The target is the C2 domain of the protein kibra from Drosophila yakuba.

Target sequence: ELAQVQIGLKYLKQEGVLVVSLERANNLLALWTASADNSQVYLRAALLPNSLTSIRTKALGDFQKPVFNDTFAVPITLDKLLTKSLQVTVVTMTGQKEEIIGTVQISMAEFNPEDSTLKWY

Starting minibinder sequence: SAFEERAYRIATVVALLNGVTPKVIEDSRREAAKIGEGYARPPASREEGEELLANAVNDFLQLFKDRQAAQ

The predicted pose of the binder on its target:
């Protein structure tokens, strides 16, 4: 079974804000070969190539079906947004050590600001 | 400040869209004011302002979400 993350995207034109929802994930152990004992996982998101805005979810101990339900606002003009890609990174924490175990890149070039989406990636 | 007020307005709009009630937002005014104190200084540059705006919006938004969940 493949690892997946559920990401919501909505653009608020009046406010000039992209709303990013990092909702949940499935089967993150598929990305992770080390022991999950005493480890937590969180999602991190950034608009590349400029990563001035750093978003991370709360860290959870569930690697099978974590539910973050974290929503973030990223102020950005639509013109700038269409030049970017949203990179969502799966990060583990063991003690103070962090390790990136997976990544998703979502191009914003064809993003439709009139649609809100909630998709698995 | 105008910066703080903009961040608060954006956070309120986003919170309402995500199911936070107007009552929770109103009941959060005192705590929101404390958060706003950390952003009282105007940003020194446009680049700093963009980073601080995102931080301020998400601080207010997190407050509203936490208060809603505690209901």
């Amino acid at each position: 079974e493949l690892a997946q993350v559920q990401i919501g995207l909505k653009y608020l034109k009046q406010e000039g804000v992209l709303v990013v929802s990092l909702e949940r994930a499935n089967n993150l152990l598929a990305l992770w070969t080390a022991s999950a004992d005493n480890s937590q996982v969180y999602l991190r998101a950034a608009l590349l190539p400029n990563s001035l805005t750093s978003i991370r979810t709360k860290a959870l101990g569930d690697f099978q079906k974590p539910v973050f339900n974290d929503t973030f606002a990223v102020p950005i003009t639509l013109d700038k947004l269409l030049t970017k890609s949203l990179q969502v990174t799966v990060v583990t924490m063991t003690g103070q050590k962090e390790e990136i175990i997976g990544t998703v890149q979502i191009s914003m070039a064809e993003f439709n600001p009139e649609d809100s989406t909630l998709k698995w990636y | 400040s105008a910066f703080e007020e903009r961040a608060y307005r954006i956070a309120t709009v986003v919170a309402l869209l995500n199911g936070v009630t107007p009552k929770v937002i109103e009941d959060s005014r005192r705590e929101a004011a404390k958060i706003g104190e950390g952003y009282a200084r105007p940003p020194a540059s446009r680049e700093e302002g963009e980073e601080l705006l995102a931080n301020a919006v998400n601080d207010f938004l997190q407050l509203f979400k936490d208060r809603q969940a505690a209901q």

Every structure and every effect on binding described here is a computed prediction, with no laboratory measurement behind it.

## Variant 1

Consider V14->T + N58->L. In the starting binder, our first parent, V14 rests against target V19, while N58 lies against target F72 and hydrogen-bonds to the backbone of A73. Relative to the parent, predicted affinity is lowered. The variant cannot be placed reliably on the target, so we have no new contacts to read. A more polar side chain at 14 or a lost hydrogen bond at 58 could be responsible.

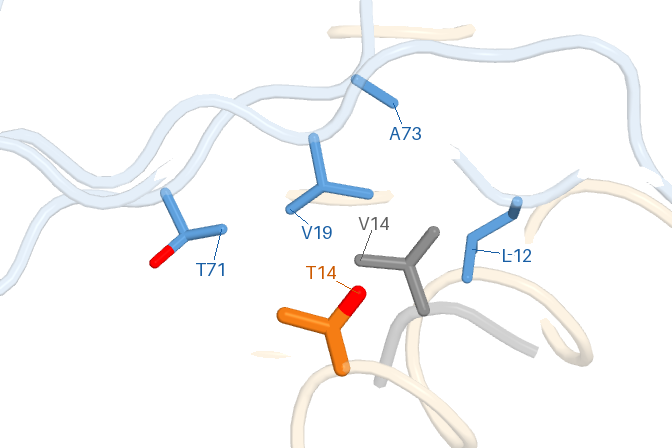
V14->T, with the old side chain in gray, the new one in orange, and target L12, V19, T71 and A73 in blue. Dashes in these pictures mark polar contacts in a single prediction; the discussion ignores those that don't recur across predictions.

## Variant 2

Next comes V14->E + E50->Q. Binder V14 touches target V19, and E50 forms a salt bridge with target K80. With these replacements in place, the target is predicted to be engaged worse than by the parent. The binding geometry is uncertain. Putting a charge beside a valine and taking one away from a salt bridge are both plausible costs.

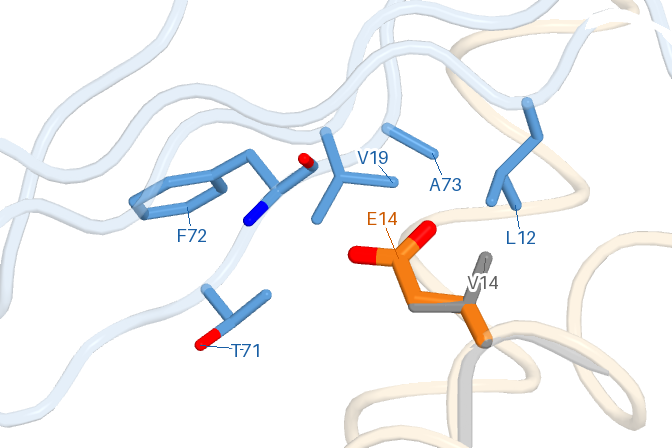
V14->E, laid onto the parent's pose, near target L12, V19 and T71.

## Variant 3

In E47->M + V57->K we turn to the binder's third helix, where E47 leans on target L52 and V57 grazes target A73. The pair is expected to weaken binding greatly. Again no dependable pose emerges. Lysine may be hard to bury against the target's strand, but we cannot separate its effect from the methionine's.

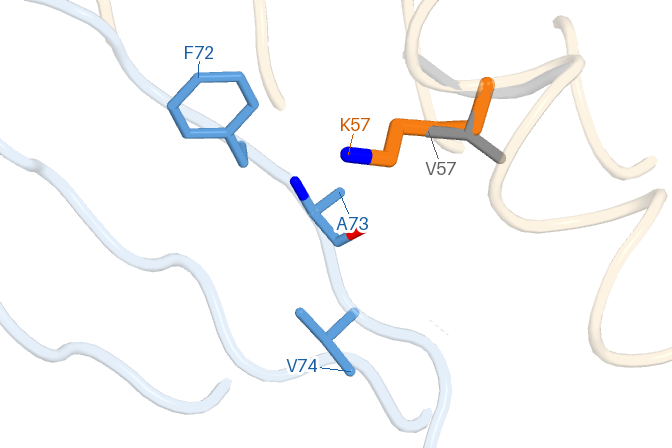
V57->K, laid onto the parent's pose, beside target F72, A73 and V74.

## Variant 4

Now take N18->L, in the first helix, where the asparagine only brushes target T71. For binding to the target, this replacement is predicted to be beneficial. Leucine settles against T71, and nonpolar contact with the threonine's methyl group is a likely reason. That apparently outweighs the shifts elsewhere: binder L17 leaves target L12, K65 loses its salt bridge to target D70, and R46 approaches the like-charged target K80. This variant becomes the parent.

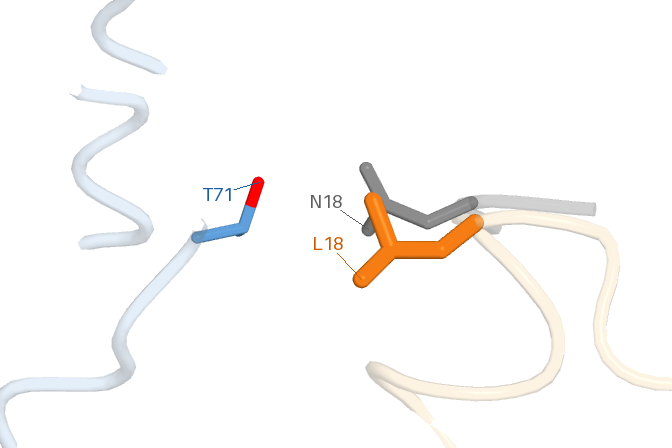
N18->L beside target T71.

## Variant 5

Consider K65->I, which replaces a lysine hydrogen-bonded to the backbone of target T71. Computed affinity is neither clearly raised nor lowered. Isoleucine hardly reaches T71, while binder L17 regains target L12. The lysine's hydrogen bond seems dispensable, or its loss is offset. With no clear gain, we keep the parent.

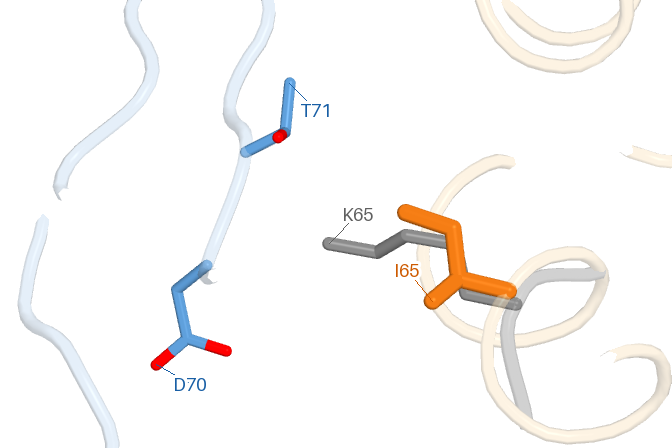
K65->I near target D70 and T71.

## Variant 6

A54->H enlarges a small binder residue that sits against target T53 and P75. With histidine in place, the modelled target is engaged about as well as by the parent. The ring keeps those neighbours and adds target V74, and binder E51 meets target T53. Perhaps the cost of burying a polar ring cancels the extra packing. The parent keeps its alanine.

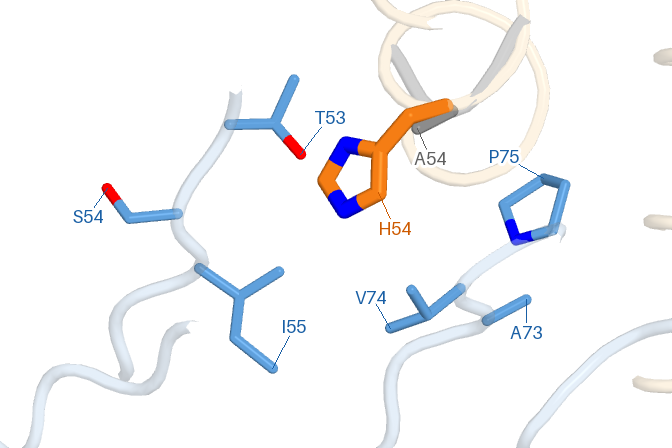
A54->H among target T53, V74 and P75.

## Variant 7

Before L17->Q + L53->V, binder L17 lies along target K10 and binder L53 against target P75. The pair is expected to weaken binding. Glutamine hydrogen-bonds to K10 and valine still reaches P75, but the binder loses its salt bridge to target K80, the packing of A54 on target T53, and its hydrogen bond to the backbone of target T71. Either leucine may help to seat the helices.

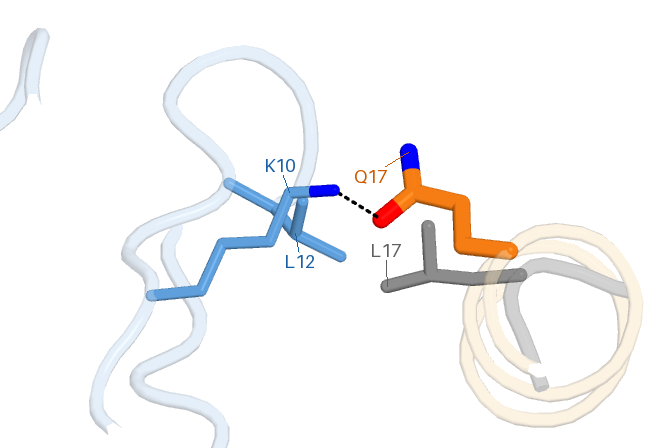
L17->Q near target K10 and L12.

## Variant 8

A54->F + V57->A enlarges one side chain and trims another a helical turn away. Binder A54 touches target T53 and P75, while V57 skims target A73 and P75. For binding, the combination is computed to be beneficial.

Phenylalanine spreads across target T53, I55, A73, V74 and P75, and A57 makes no lasting contact. Binder R6 gains a hydrogen bond to the backbone of target E15 and I10 reaches target P75, though N58 slips off target F72. The ring may fill this patch while alanine makes room, but neither can take the credit alone. Both are carried forward.

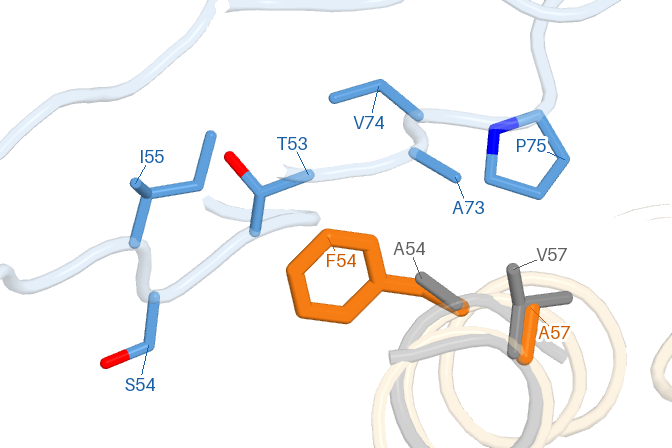
A54->F + V57->A with target T53, I55, A73, V74 and P75.

## Variant 9

Consider L18->Q, at the leucine resting on target T71. Relative to the parent, predicted affinity falls. Glutamine still lies against T71 and even hydrogen-bonds to it, while at target E15 a salt bridge from binder R9 replaces the hydrogen bond from R6. The new bond to T71 probably fails to repay the cost of stripping water from an amide.

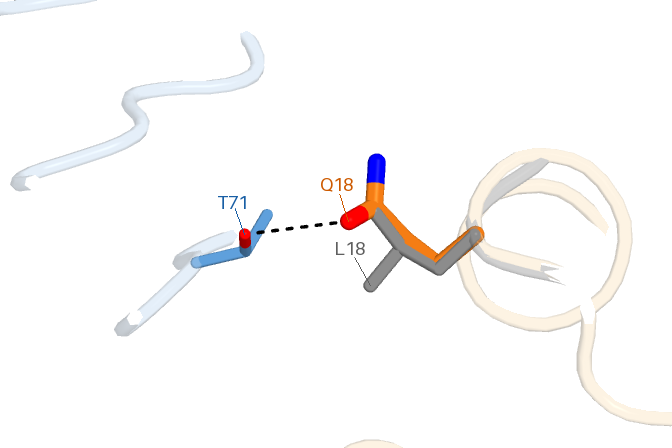
L18->Q beside target T71.

## Variant 10

E47->Q + E51->P replaces two binder glutamates, each in glancing contact with target L52. With both in place, the target is predicted to be engaged less well. Q47 has no stable partner, P51 just reaches target L52 and T53, and binder I10 loses target P75. Proline tends to disrupt helices, which makes it the natural suspect, although it is not tested alone.

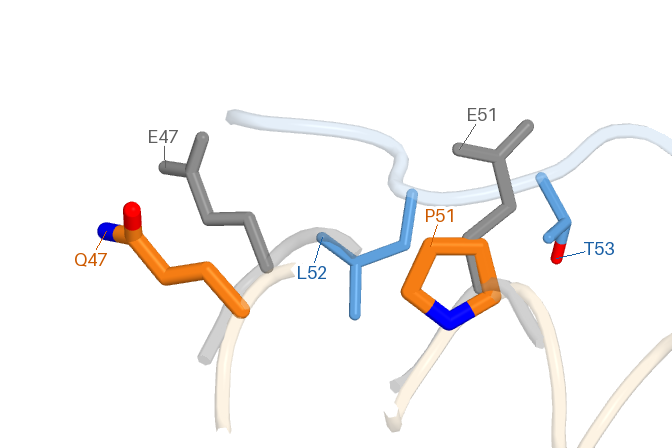
E47->Q + E51->P near target L52 and T53.

## Variant 11

L18->S puts a small polar residue where leucine covers target T71. It is expected to weaken binding. Serine scarcely reaches T71, and binder L17 loses target K10, although L61 gains target F72. Asparagine, glutamine and serine all trail leucine here, which suggests that this site favors nonpolar bulk.

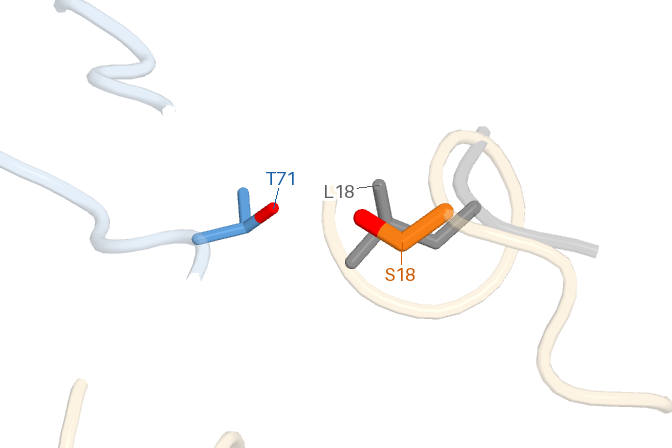
L18->S beside target T71.

## Variant 12

Now take E51->K + L61->H. Binder E51 grazes target L52, and L61 lightly touches target T71, F72 and A73. For binding, the pair is predicted to be strongly detrimental. Lysine lies against target T53, histidine against T71, and binder R9 forms a salt bridge with target E15. These contacts do not explain so large a loss. The charge reversal or a partly buried histidine might.

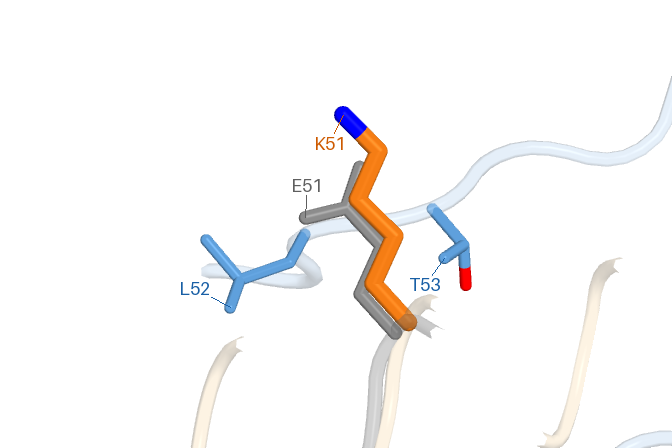
E51->K near target L52 and T53.

## Variant 13

Consider F3->I, near the binder's N terminus, where phenylalanine has no persistent contact with the target. Relative to the parent, predicted affinity is raised. Isoleucine has no such contact either, so the interface offers us no explanation. This variant becomes the parent.

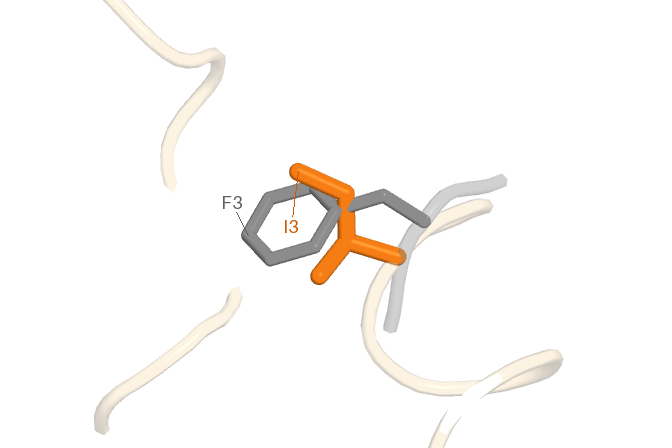
F3->I, with no target residue close enough to be drawn.

## Variant 14

E51->Y replaces a glutamate that brushes target L52 and T53. With tyrosine in place, computed engagement of the target is about the same as the parent's. Tyrosine rests on T53, but added packing at this edge seems to be worth little. We keep E51.

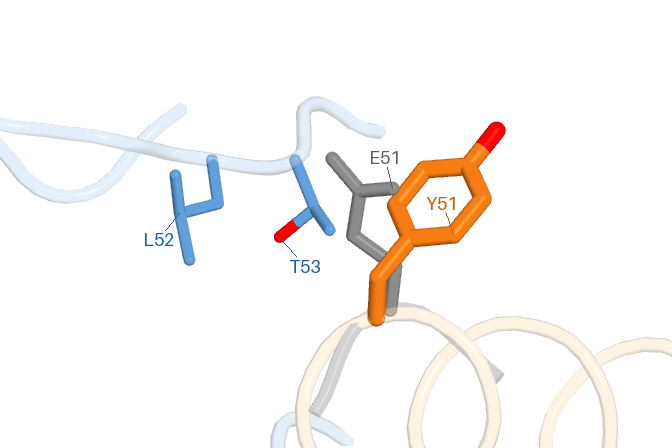
E51->Y near target L52 and T53.

## Variant 15

E47->D shortens an acidic side chain that, in this parent, leans on target L52. It is expected to leave binding much as it is. Aspartate preserves both the contact and the charge, which probably explains the tie. The parent stays.

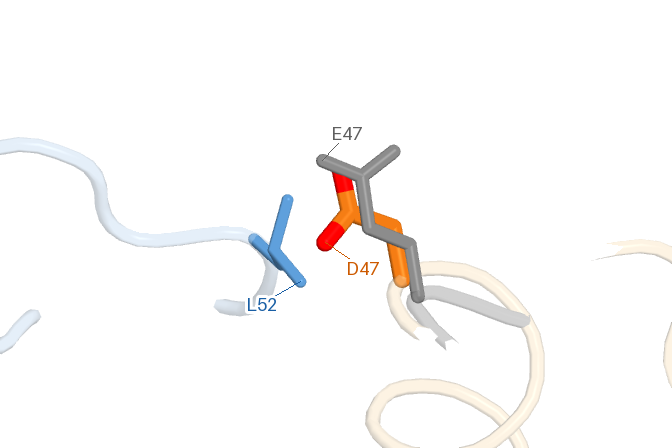
E47->D beside target L52.

## Variant 16

Next is I10->L + F54->L. Binder I10 touches target V17, and F54 covers target T53, I55, V74 and P75. For binding, the pair is predicted to be roughly neutral. L10 adds target E15 and P75, while L54 retains only V74 and P75. Binder R6 also loses its hydrogen bond to E15, and L17 leaves target L12. Gains and losses may balance, and neither replacement is kept.

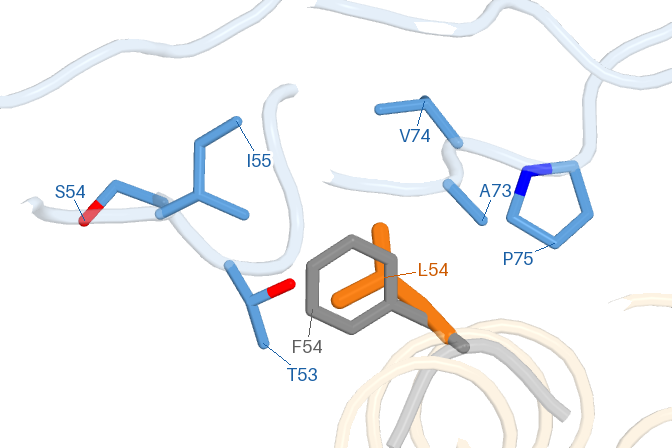
F54->L among target T53, I55, V74 and P75.

## Variant 17

Consider N58->L, this time alone. The asparagine hydrogen-bonds to the backbone of target A73. Predicted affinity drops far below the parent's. Leucine lies against target F72, but its side chain cannot make that bond, and binder L17 loses target K10. A likely reason is that a polar backbone group on the target's strand is left covered and without a partner.

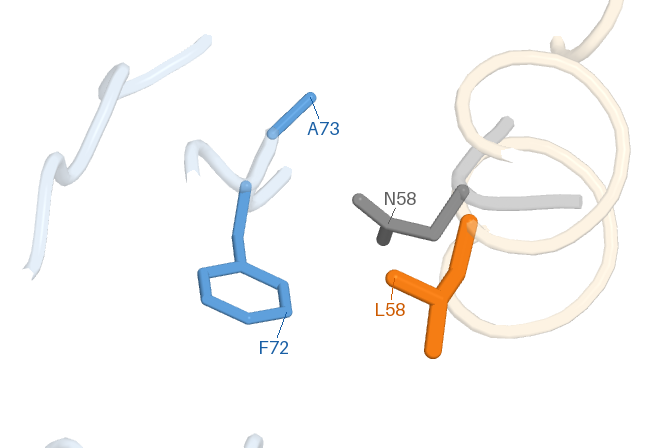
N58->L beside target F72 and A73.

## Variant 18

E51->M + N58->S changes the glutamate that skims target L52 and T53, and the asparagine bonded to target A73. With these in place, the modelled target is engaged worse than by the parent. Methionine only grazes T53, and serine only grazes A73. Serine is probably too short to make the hydrogen bond, although the methionine may contribute to the loss.

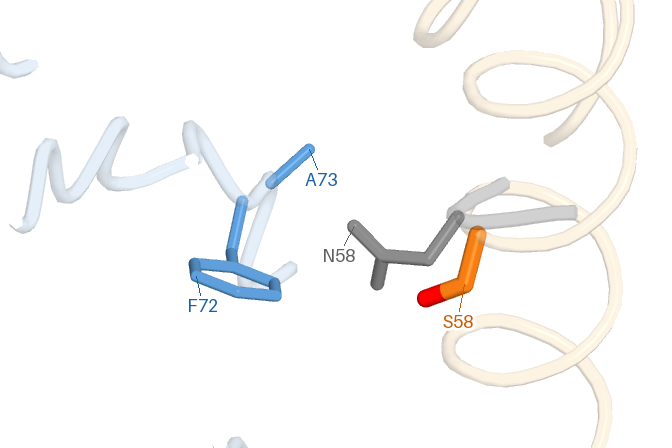
N58->S beside target F72 and A73.

## Variant 19

In E4->I + F54->H, binder E4 starts with no lasting target contact, while F54 covers target T53, I55, V74 and P75. The pair is expected to improve binding. I4 likewise finds no steady partner. Histidine gives up I55, keeps the other neighbours and hydrogen-bonds to T53. That bond may help, but histidine only matched alanine in an earlier parent, so the gain could depend on I4 or on nearby A57. Both replacements are carried forward.

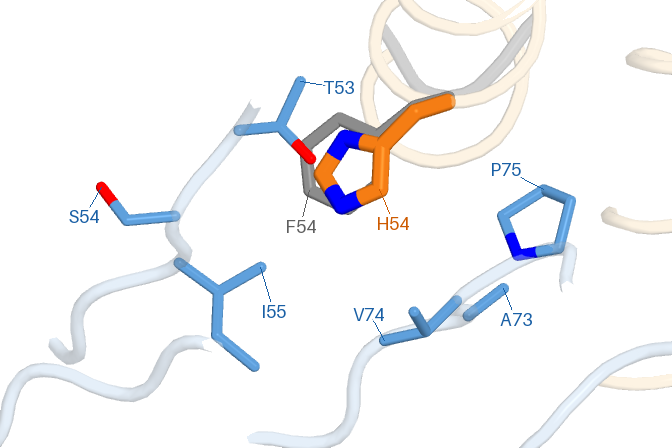
F54->H among target T53, I55, V74 and P75.

## What this target wants

The best design overall is variant 19, predicted to bind far better than the start, with a confidently modelled interface. It carries F3->I + E4->I + N18->L + A54->H + V57->A.

Final sequence: SAIIERAYRIATVVALLLGVTPKVIEDSRREAAKIGEGYARPPASREEGEELLHNAANDFLQLFKDRQAAQ

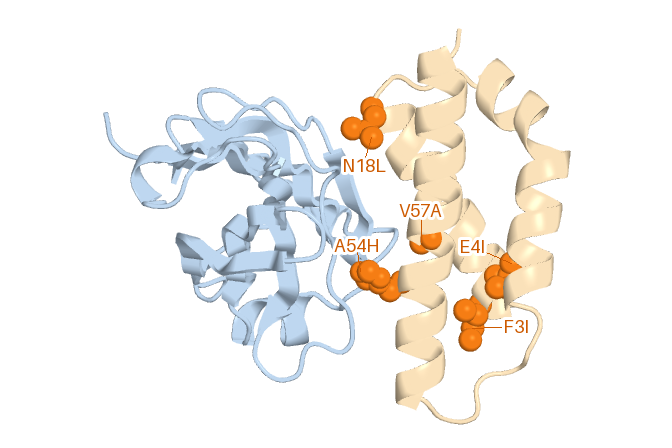
The whole final complex, with the target in pale blue, the binder in pale orange and the side chains that differ from the start as orange spheres.

So what do the predictions favor? The clearest preferences lie along one target strand: a nonpolar leucine at binder position 18 against target T71, and an asparagine at 58 to hydrogen-bond with the backbone of target A73. At binder position 54, they favor a ring over target T53, V74 and P75, with a small alanine at 57, although those gains come only from paired replacements.

Around this core, the best design keeps hydrophobic I10, V14, L17 and L53 against target V17, V19, K10 and P75, respectively. Binder L61 rests on target F72, and acidic E50 pairs with target K80. Binder positions 47, 51 and 65 each tolerate the single replacement tried, and isoleucine is favored at 3 for reasons the contacts do not show.

The predictions argue against polar residues at 18 and against giving up N58. More tentatively, since the evidence comes from pairs, they discourage polar or charged residues at 14, 17, 57 and 61, and proline within the third helix. An added contact or hydrogen bond does not by itself promise better predicted binding, because the side chain also has to suit the surface it covers.